# Reading a Helical Binder Against a DUF4145 Domain

The surface in question is mostly helical: a greasy strip of isoleucine, leucine and valine, edged by lysines, a glutamate and a few small polar residues. It belongs to a DUF4145 domain-containing protein from Pseudomonadota. A 92-residue helical minibinder covers it, and single swaps in that binder are tried one after another.

Structures and verdicts alike are computed, with no experiment behind them. Each swap is made on the best design so far and is kept only if the result is predicted to be better.

Target sequence: MGTTQGTTGTLSSVEPWKPKAVSIPTLVANISPSFSAISQQVEAAKSAGLDQLVGIGLRKALEFLVKDFAISGNREAADDIRSQTLSACINNYVLDENVKQCAARAAWLGNDETHYLRKWDTKDVEDLKVLVQLTTNWIDNVLLTRKYLAEMPKS

Starting binder: YYNIYIEALQLAILALEALQAYDRGDDAAFQRKYEAVARRAEEIERSRGGREPYSRAIFEKLIRIFAKFGFPDDEEELEEVIEELREEIRAQ

This is the structural model for those sequences.
């Protein structure tokens, strides 16, 4: 890859082959290293054609994201948050009603007694990715707002 | 030496072990096994010169593997299939 100065990009020079990049907002990655790690790993599983693992990987990614977000704003309750179900954490800590509904639908997609192979068709995986991304975007906005307000002069 | 069938068997085993950890609710084991799947998949692609086409070749081998050995429907079958895949690797 390397830095190239004065080189115009050409579409024909991709060597060696690179896996797809996953862009996680810095503030989100800081509060949830587990979410950042598993999001990268999901892309590797998708590239290898392991679709069953893509679905369960995204489900766990959502769980790490929501719980670590809840802990980031409620440090004193960290042990309680870790012991809650994902559904309970969504209800208690994802406060925007539209995003709460998105996260709840994502959690529902992964909450089934049946074997994941038959539940994770292409549409379900794509929907889950969108729902996780919407939740990530909202959390990033909350974190940015917290940071900006904390850094504002009060006097 | 590269053997794509052995590589596909290895990925199948890792994938089933990750599924096993998921079914058991063991988050630490799941994270370790899921990372192992991702790492192995990346190693396989790098060993083939980083060319994209191994997604298709691996996928076709995985289909044949699970058609031959069965895809497990519960934890008991999952352990049985994992062991059968390990034995298949030893037979190569």
């Amino acid at each position: 890859m390397g830095t190239t100065q004065g080189t115009t990009g050409t579409l024909s020079s991709v060597e060696p082959w690179k896996p797809k990049a996953v862009s996680i907002p810095t503030l989100v990655a800081n509060i949830s290293p587990s979410f950042s790690a598993i999001s990268q790993q999901v892309e590797a599983a998708k590239s290898a054609g392991l679709d069953q693992l893509v679905g369960i990987g995204l489900r766990k990614a959502l769980e790490f994201l929501v719980k670590d977000f809840a802990i980031s704003g409620n440090r004193e309750a960290a042990d309680d948050i870790r012991s809650q179900t994902l559904s309970a954490c969504i209800n208690n800590y994802v406060l925007d009603e539209n995003v709460k509904q998105c996260a709840a639908r994502a959690a529902w997609l992964g909450n089934d007694e049946t074997h994941y192979l038959r539940k994770w068709d292409t549409k379900d995986v794509e929907d889950l990715k969108v729902l996780v991304q919407l939740t990530t975007n909202w959390i990033d906005n909350v974190l940015l707002t917290r940071k900006y307000l904390a850094e504002m002069p009060k006097s | 030496y590269y053997n794509i069938y052995i590589e596909a068997l290895q990925l199948a085993i890792l994938a089933l072990e990750a599924l096993q950890a998921y079914d058991r609710g063991d988050d630490a084991a799941f994270q370790r096994k899921y990372e192992a799947v991702a790492r192995r998949a990346e190693e396989i692609e790098r060993s083939r010169g980083g060319r994209e086409p191994y997604s298709r070749a691996i996928f076709e081998k995985l289909i044949r593997i699970f058609a031959k050995f069965g895809f497990p429907d519960d934890e008991e079958e999952l352990e049985e299939v994992i062991e059968e895949l390990r034995e298949e690797i030893r037979a190569q």

At the start, the binder's second helix does much of the work. Its Tyr34 and Phe30 lie against the target's greasy strip, Gln31 hydrogen-bonds to target Ser34, and Asp27 forms a salt bridge with target Lys60. Helix 1 adds Leu19 and Tyr22 against target Ile56, while helix 3 reaches the target around Ser47 to Leu50.

## Step 1: serine 55 to leucine

Q: Binder Ser55, on helix 3, hydrogen-bonds to the backbone of target Ser47. What happens when a larger, greasy leucine replaces it?

A: The modelled interaction is about as strong as before, so the best design so far stays as it was. Leu55 rests against target Trp17 and Ser47. Those greasy contacts probably make up for the lost hydrogen bond.

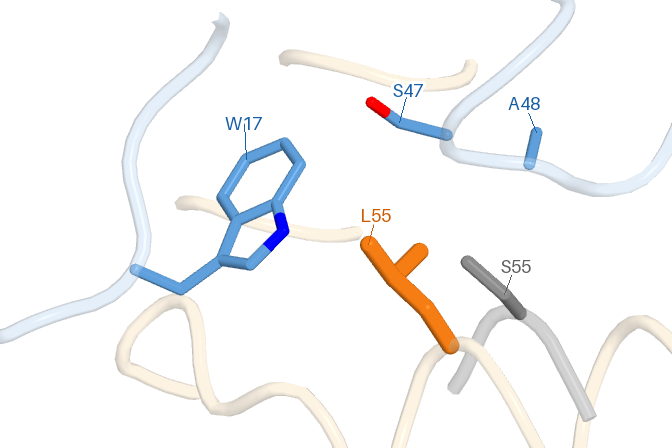
Serine 55 to leucine near target Trp17, Ser47 and Ala48, with the old side chain gray, the new one orange and the target blue. Throughout, dashed lines are the polar contacts of just the one model drawn; only those that persist from model to model count as bonds in the text.

## Step 2: glutamine 31 to phenylalanine

Q: Gln31, on helix 2, hydrogen-bonds to target Ser34 and lies against target Phe64. Could an aromatic ring do better beside that phenylalanine?

A: The design is much less likely to bind, by the model, and the swap is dropped. The variant has no reliable predicted pose, so its contacts can't be read. Phenylalanine can't replace the side chain's hydrogen bond, which may be part of the problem.

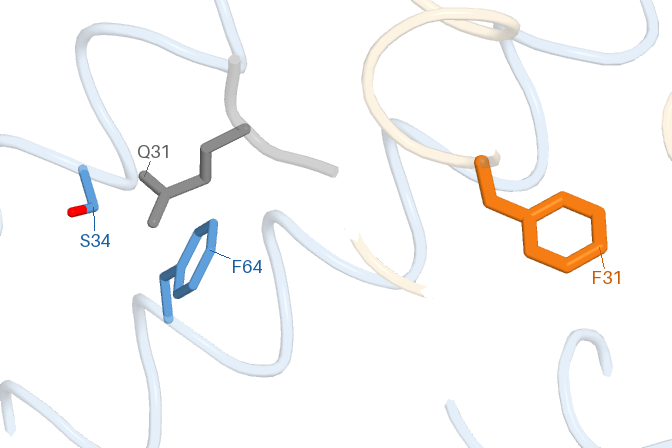
Glutamine 31 to phenylalanine, with the variant laid onto the earlier design's pose, near target Ser34 and Phe64.

## Step 3: isoleucine 63 to lysine

Q: Ile63 sits on helix 3 without a steady contact to the target. Does it matter if this greasy residue becomes a charged one?

A: It is predicted to bind far more tightly, and this becomes the best design so far. Yet Lys63 has no steady target contact either, so the interface doesn't explain the gain.

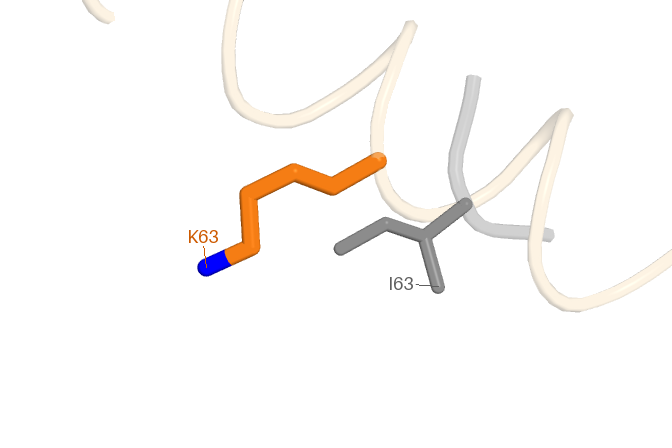
Isoleucine 63 to lysine, with no target residue close enough to be drawn.

## Step 4: arginine 46 to glutamine

Q: Arg46, near the end of helix 2, makes no steady contact with the target. What does removing its positive charge do?

A: Very little: predicted binding is about level, and Arg46 stays. Gln46 doesn't reach the target steadily either, which fits a position with little say in the interface.

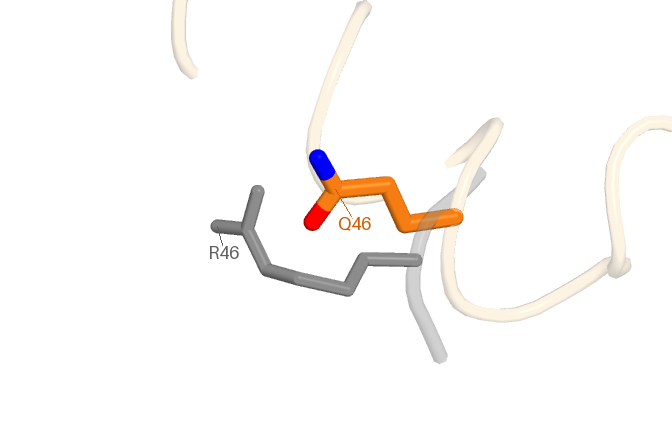
Arginine 46 to glutamine, with no target residue close enough to be drawn.

## Step 5: phenylalanine 30 to glutamate

Q: Phe30, on helix 2, lies against target Ile38, Ile56 and Lys60. Glutamate would bring a negative charge towards that lysine, but at the cost of the ring. Which counts for more?

A: The modelled interaction gets far weaker, and Phe30 is retained. No trustworthy pose comes out for the variant. A likely reason is that a charged side chain is a poor partner for the two isoleucines, whatever it might offer the lysine.

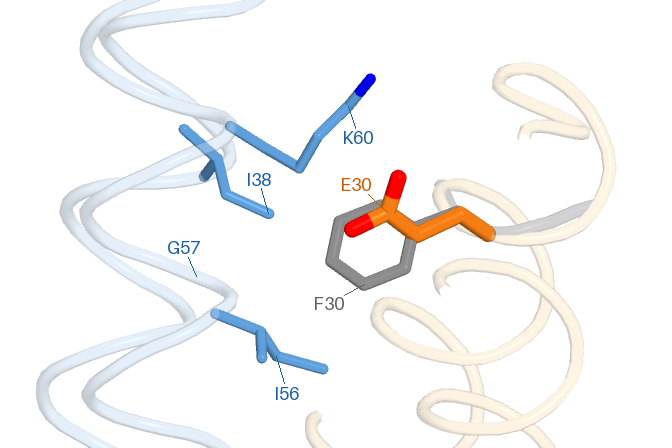
Phenylalanine 30 to glutamate, with the variant laid onto the earlier design's pose, near target Ile38, Ile56, Gly57 and Lys60.

## Step 6: glutamate 35 to methionine

Q: Glu35, on helix 2, lies against target Gln41. Can uncharged, flexible methionine take over that contact?

A: It does take over the contact, but the design is predicted to bind much more weakly, and the best design so far is unchanged. Met35 still touches target Gln41, so the contacts don't account for the drop. Losing the negative charge may matter, though that is only a guess.

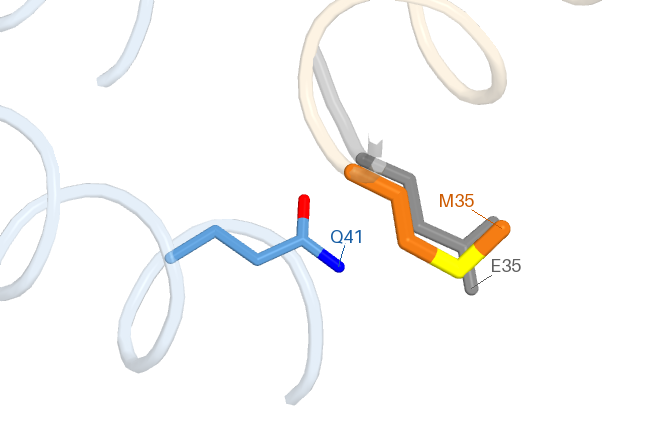
Glutamate 35 to methionine beside target Gln41.

## Step 7: tyrosine 54 to lysine

Q: Tyr54, at the start of helix 3, has no steady contact with the target. What if its ring gives way to a positive charge?

A: By the model, the design is about as likely to bind as before, and Tyr54 stays. Lys54 makes no steady contact either, so there is no sign that the target notices this position.

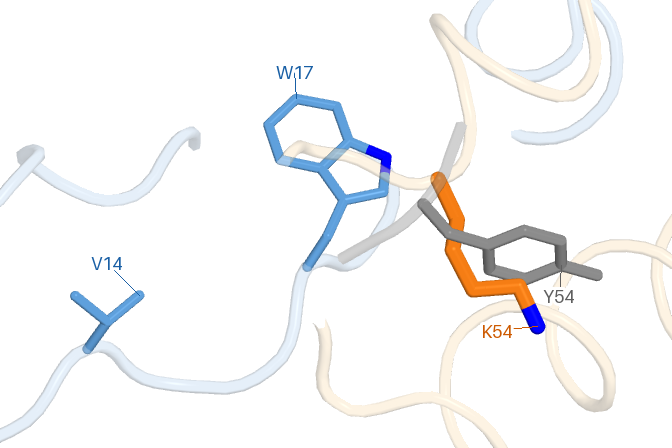
Tyrosine 54 to lysine, with target Val14 and Trp17 drawn.

## Step 8: tyrosine 34 to phenylalanine

Q: Tyr34, on helix 2, touches target Ile38, Gln41, Val42, Leu53 and Gly57, and its side chain hydrogen-bonds to the backbone of Leu53. Phenylalanine keeps the ring but drops the hydroxyl. Is the ring enough?

A: Not entirely: the modelled interaction gets weaker, and the swap isn't kept. Phe34 still touches all five target residues, but the hydrogen bond is gone, which probably explains much of the loss. Elsewhere, binder Glu45 also loses its contact with target Trp17.

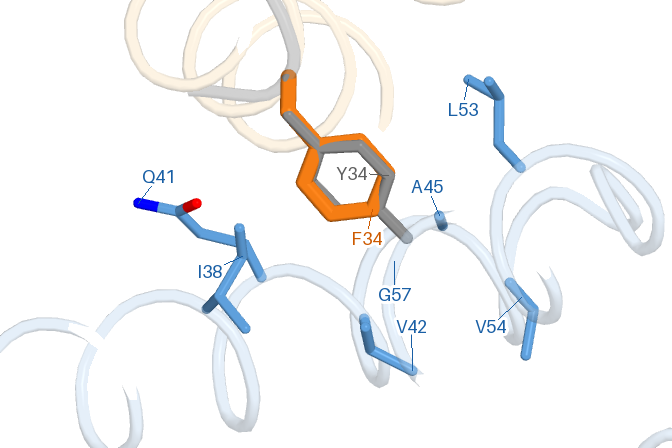
Tyrosine 34 to phenylalanine among target Ile38, Gln41, Val42, Ala45, Leu53, Val54 and Gly57.

## Step 9: serine 55 to glutamate

Q: Back on helix 3, Ser55 now has only slight contact with target Trp17 and Ser47. Leucine was tolerated here; is a negative charge?

A: Again the prediction hardly moves, and serine remains. Glu55 has no steady target contact, the pose shifts, and binder Glu45 loses its touch on target Trp17. Since both leucine and glutamate come out level, the side chain at 55 seems to carry little weight.

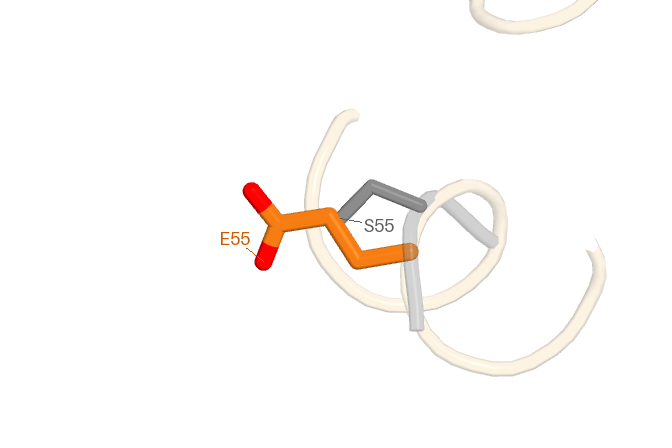
Serine 55 to glutamate, with the old binder laid onto the new pose and no target residue close enough to be drawn.

## Step 10: glutamine 31 to isoleucine

Q: Phenylalanine has already been tried in place of Gln31, the partner of target Ser34 and Phe64. Does the smaller, greasy isoleucine fare differently?

A: The design is less likely to bind, by the model, though the drop is smaller than with phenylalanine. Gln31 stays. Ile31 touches target Ser34, Ile38 and Phe64, and binder Asp27 gains contact with Phe64, but Leu19 loses target Ile56 and Tyr22 loses Arg59. Both greasy swaps at 31 give up the hydrogen bond to Ser34, a plausible common weakness.

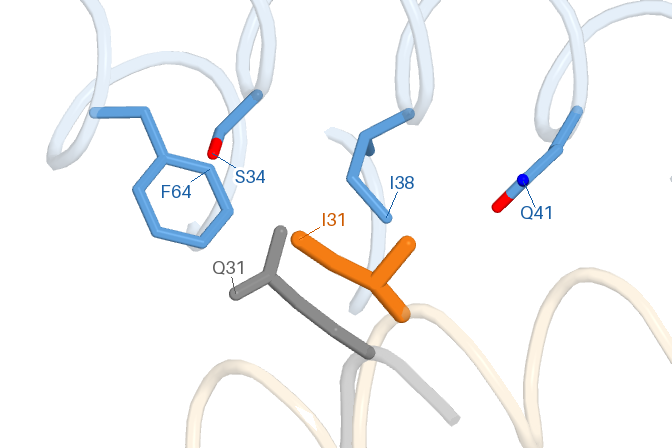
Glutamine 31 to isoleucine near target Ser34, Ile38, Gln41 and Phe64.

## Step 11: glutamate 45 to glutamine

Q: Glu45, late in helix 2, lies against target Trp17. What changes if it loses its charge but keeps its size?

A: Predicted binding stays about the same, and so does the best design so far. Gln45 trades the tryptophan contact for a hydrogen bond to target Ser47. The two contacts may be worth roughly the same.

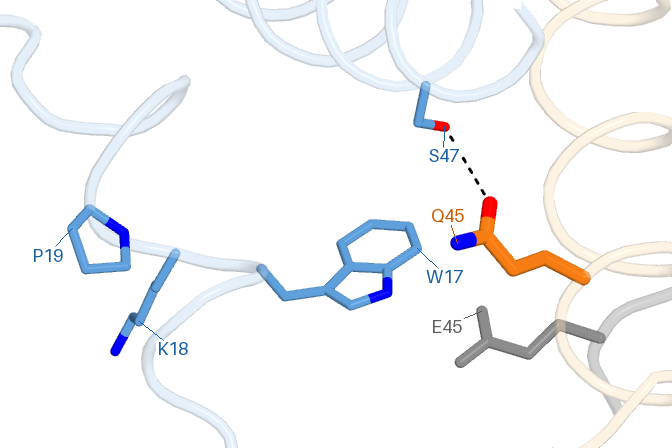
Glutamate 45 to glutamine near target Trp17, Lys18, Pro19 and Ser47.

## Step 12: tyrosine 22 to leucine

Q: Tyr22, on helix 1, touches target Ile56, Arg59 and Lys60, and its side chain hydrogen-bonds to the backbone of Gly110. Would a purely greasy leucine serve as well?

A: No, the design is predicted to bind far more weakly, and Tyr22 is kept. Leu22 still meets target Ile56 and Lys60 but loses both Arg59 and the hydrogen bond. Leucine has neither a ring nor a hydroxyl, so either loss could contribute.

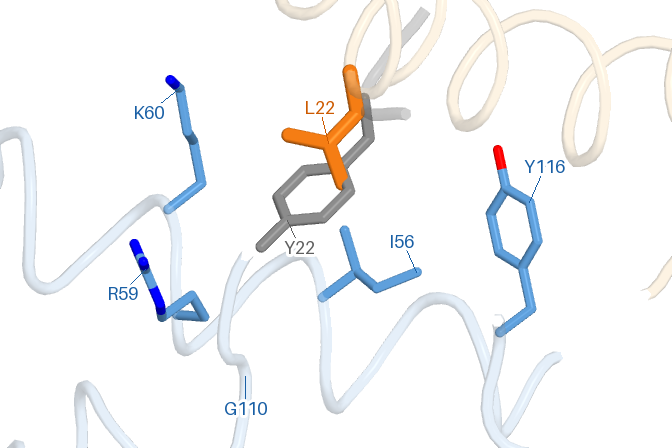
Tyrosine 22 to leucine near target Ile56, Arg59, Lys60, Gly110 and Tyr116.

## Step 13: tyrosine 34 to glutamine

Q: Phenylalanine kept the ring of Tyr34 without its hydroxyl. Glutamine does the reverse, offering polarity without a ring. How does it do against the same greasy target residues and the backbone of Leu53?

A: The modelled interaction becomes much weaker, a bigger fall than with phenylalanine, and tyrosine holds its place. The model settles on no dependable pose. Taken together, the two swaps suggest that the ring matters most here and the hydroxyl adds to it.

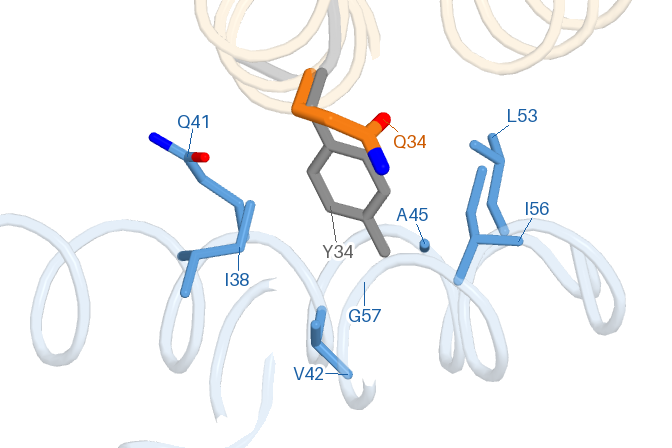
Tyrosine 34 to glutamine, with the variant laid onto the earlier design's pose, among target Ile38, Gln41, Val42, Ala45, Leu53, Ile56 and Gly57.

## Step 14: alanine 15 to leucine

Q: Ala15, on helix 1, lies against target Leu53. Does a larger greasy side chain get more from this greasy neighbor?

A: By the model, the design is much less likely to bind, so alanine remains. Leu15 still touches target Leu53, but the pose shifts and binder Gln31 loses its hydrogen bond to target Ser34. The likely trouble is size, with the extra bulk pushing the binder out of place.

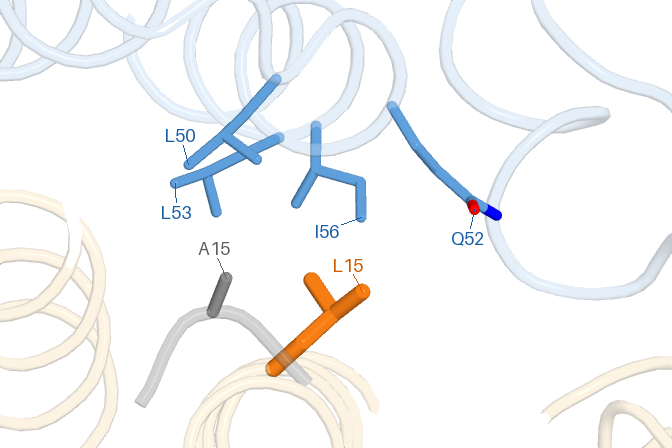
Alanine 15 to leucine near target Leu50, Gln52, Leu53 and Ile56.

## Step 15: glutamate 45 to valine

Q: Glutamine at 45 made little difference. What about valine, which is smaller and greasy, beside target Trp17?

A: Once more the prediction is about even, and Glu45 stays. Val45 keeps the contact with Trp17. Charged, polar and greasy side chains all come out alike, so this position looks forgiving.

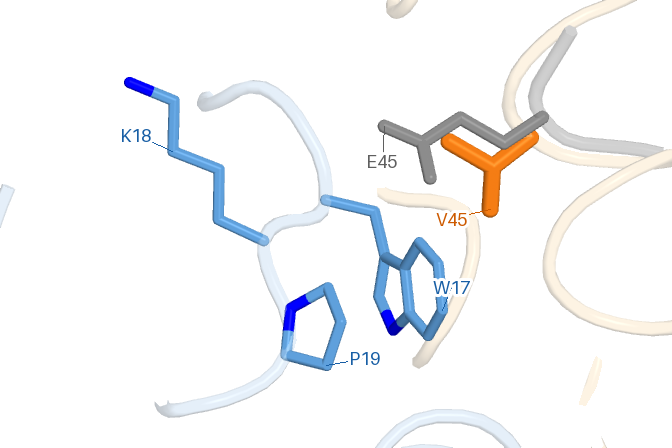
Glutamate 45 to valine near target Trp17, Lys18 and Pro19.

## Step 16: glycine 70 to leucine

Q: Gly70 sits in the loop after helix 3 and has no steady target contact. What does a sizeable greasy side chain do there?

A: The design is predicted to bind more tightly, and it becomes the best design so far, now carrying both Lys63 and Leu70. Leu70 reaches target Gln52. Nearby, binder Phe66 gains target Leu50, and Phe59 exchanges Gly49 for Ala48, while Tyr22 loses Arg59. The added contact surface is a reasonable explanation.

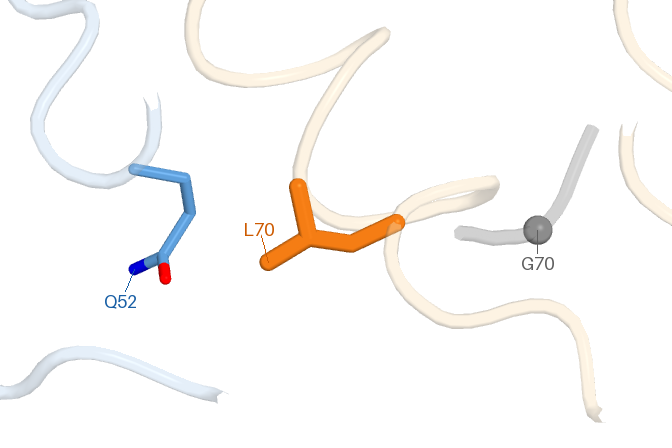
Glycine 70 to leucine, with the old binder laid onto the new pose, near target Gln52.

## Step 17: glutamate 42 to isoleucine

Q: Glu42, on helix 2, lies against target Ala44. Would greasy isoleucine suit that small greasy residue better?

A: The modelled interaction gets weaker, and Glu42 stays. Ile42 still touches Ala44, and binder Phe59 gains target Gly49, but Phe71 loses Lys119. These mixed changes don't clearly explain the result.

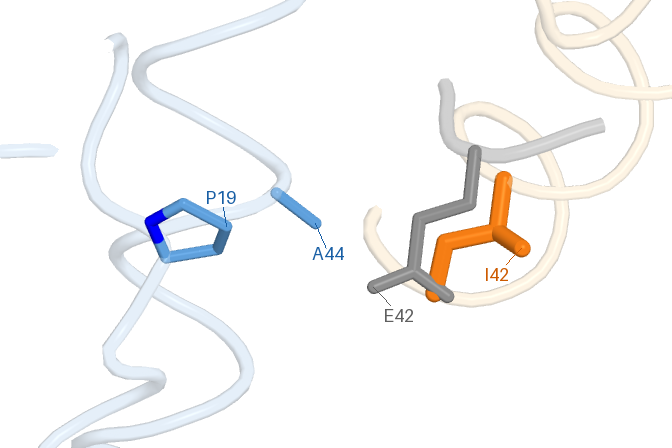
Glutamate 42 to isoleucine near target Pro19 and Ala44.

## Step 18: glycine 49 to arginine

Q: Gly49, in the loop between helices 2 and 3, makes no steady contact with the target. Can it become a long, positively charged arginine?

A: The design is less likely to bind, by the model, and glycine is kept. Arg49 finds no steady contact of its own. Meanwhile, on helix 1, Ala15 loses target Leu50, Leu19 loses Leu53, and Asp23 loses its hydrogen bond to Tyr116. Arginine's bulk or charge may disturb how the binder sits.

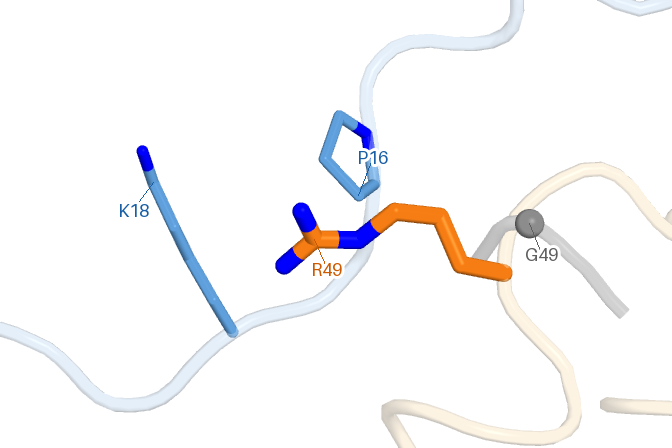
Glycine 49 to arginine, with target Pro16 and Lys18 drawn.

## The final design

The best design overall is the start plus two swaps, isoleucine 63 to lysine and glycine 70 to leucine. It is predicted to bind far more tightly than the start, with a confident modelled interface.

Final binder: YYNIYIEALQLAILALEALQAYDRGDDAAFQRKYEAVARRAEEIERSRGGREPYSRAIFEKLKRIFAKFLFPDDEEELEEVIEELREEIRAQ

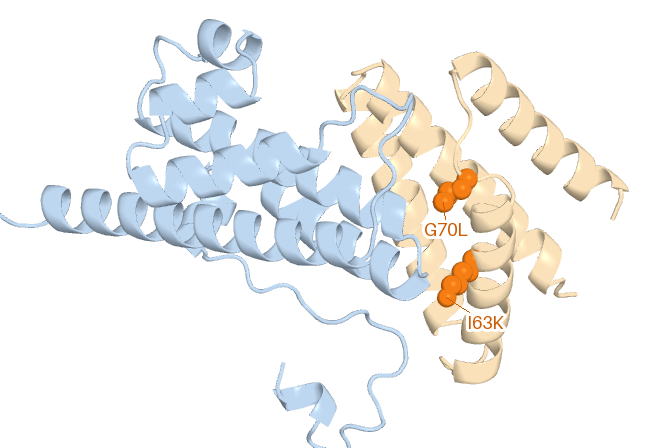
The whole final complex, with the target pale blue, the binder pale orange and the side chains that differ from the start as orange spheres.

## What this target wants from a binder

The predictions favor a binder whose second helix brings aromatic rings to the target's greasy strip. Position 34 does best as tyrosine, with a ring for Ile38, Val42 and Leu53 and a hydroxyl that helps. Position 30 favors phenylalanine over glutamate, even with target Lys60 close by. On helix 1, position 22 favors tyrosine over leucine, and position 15 favors small alanine over leucine.

Polar residues count too. Position 31 favors glutamine, which can hydrogen-bond to target Ser34, over either greasy replacement. Glutamate is preferred at 35 and 42, although the greasy substitutes kept the same direct contacts, so the reason remains open. Asp27, paired with target Lys60, looks sensible but was never tested.

Away from the center, leucine at 70 is favored for its reach to target Gln52, and lysine at 63 for reasons the contacts don't show. Positions 45, 46, 54 and 55 tolerated every swap tried. What the predictions advise against is charge in the greasy strip, extra bulk at 15, arginine at 49, and trading a hydrogen-bonding side chain for a merely greasy one at 22, 31 or 34.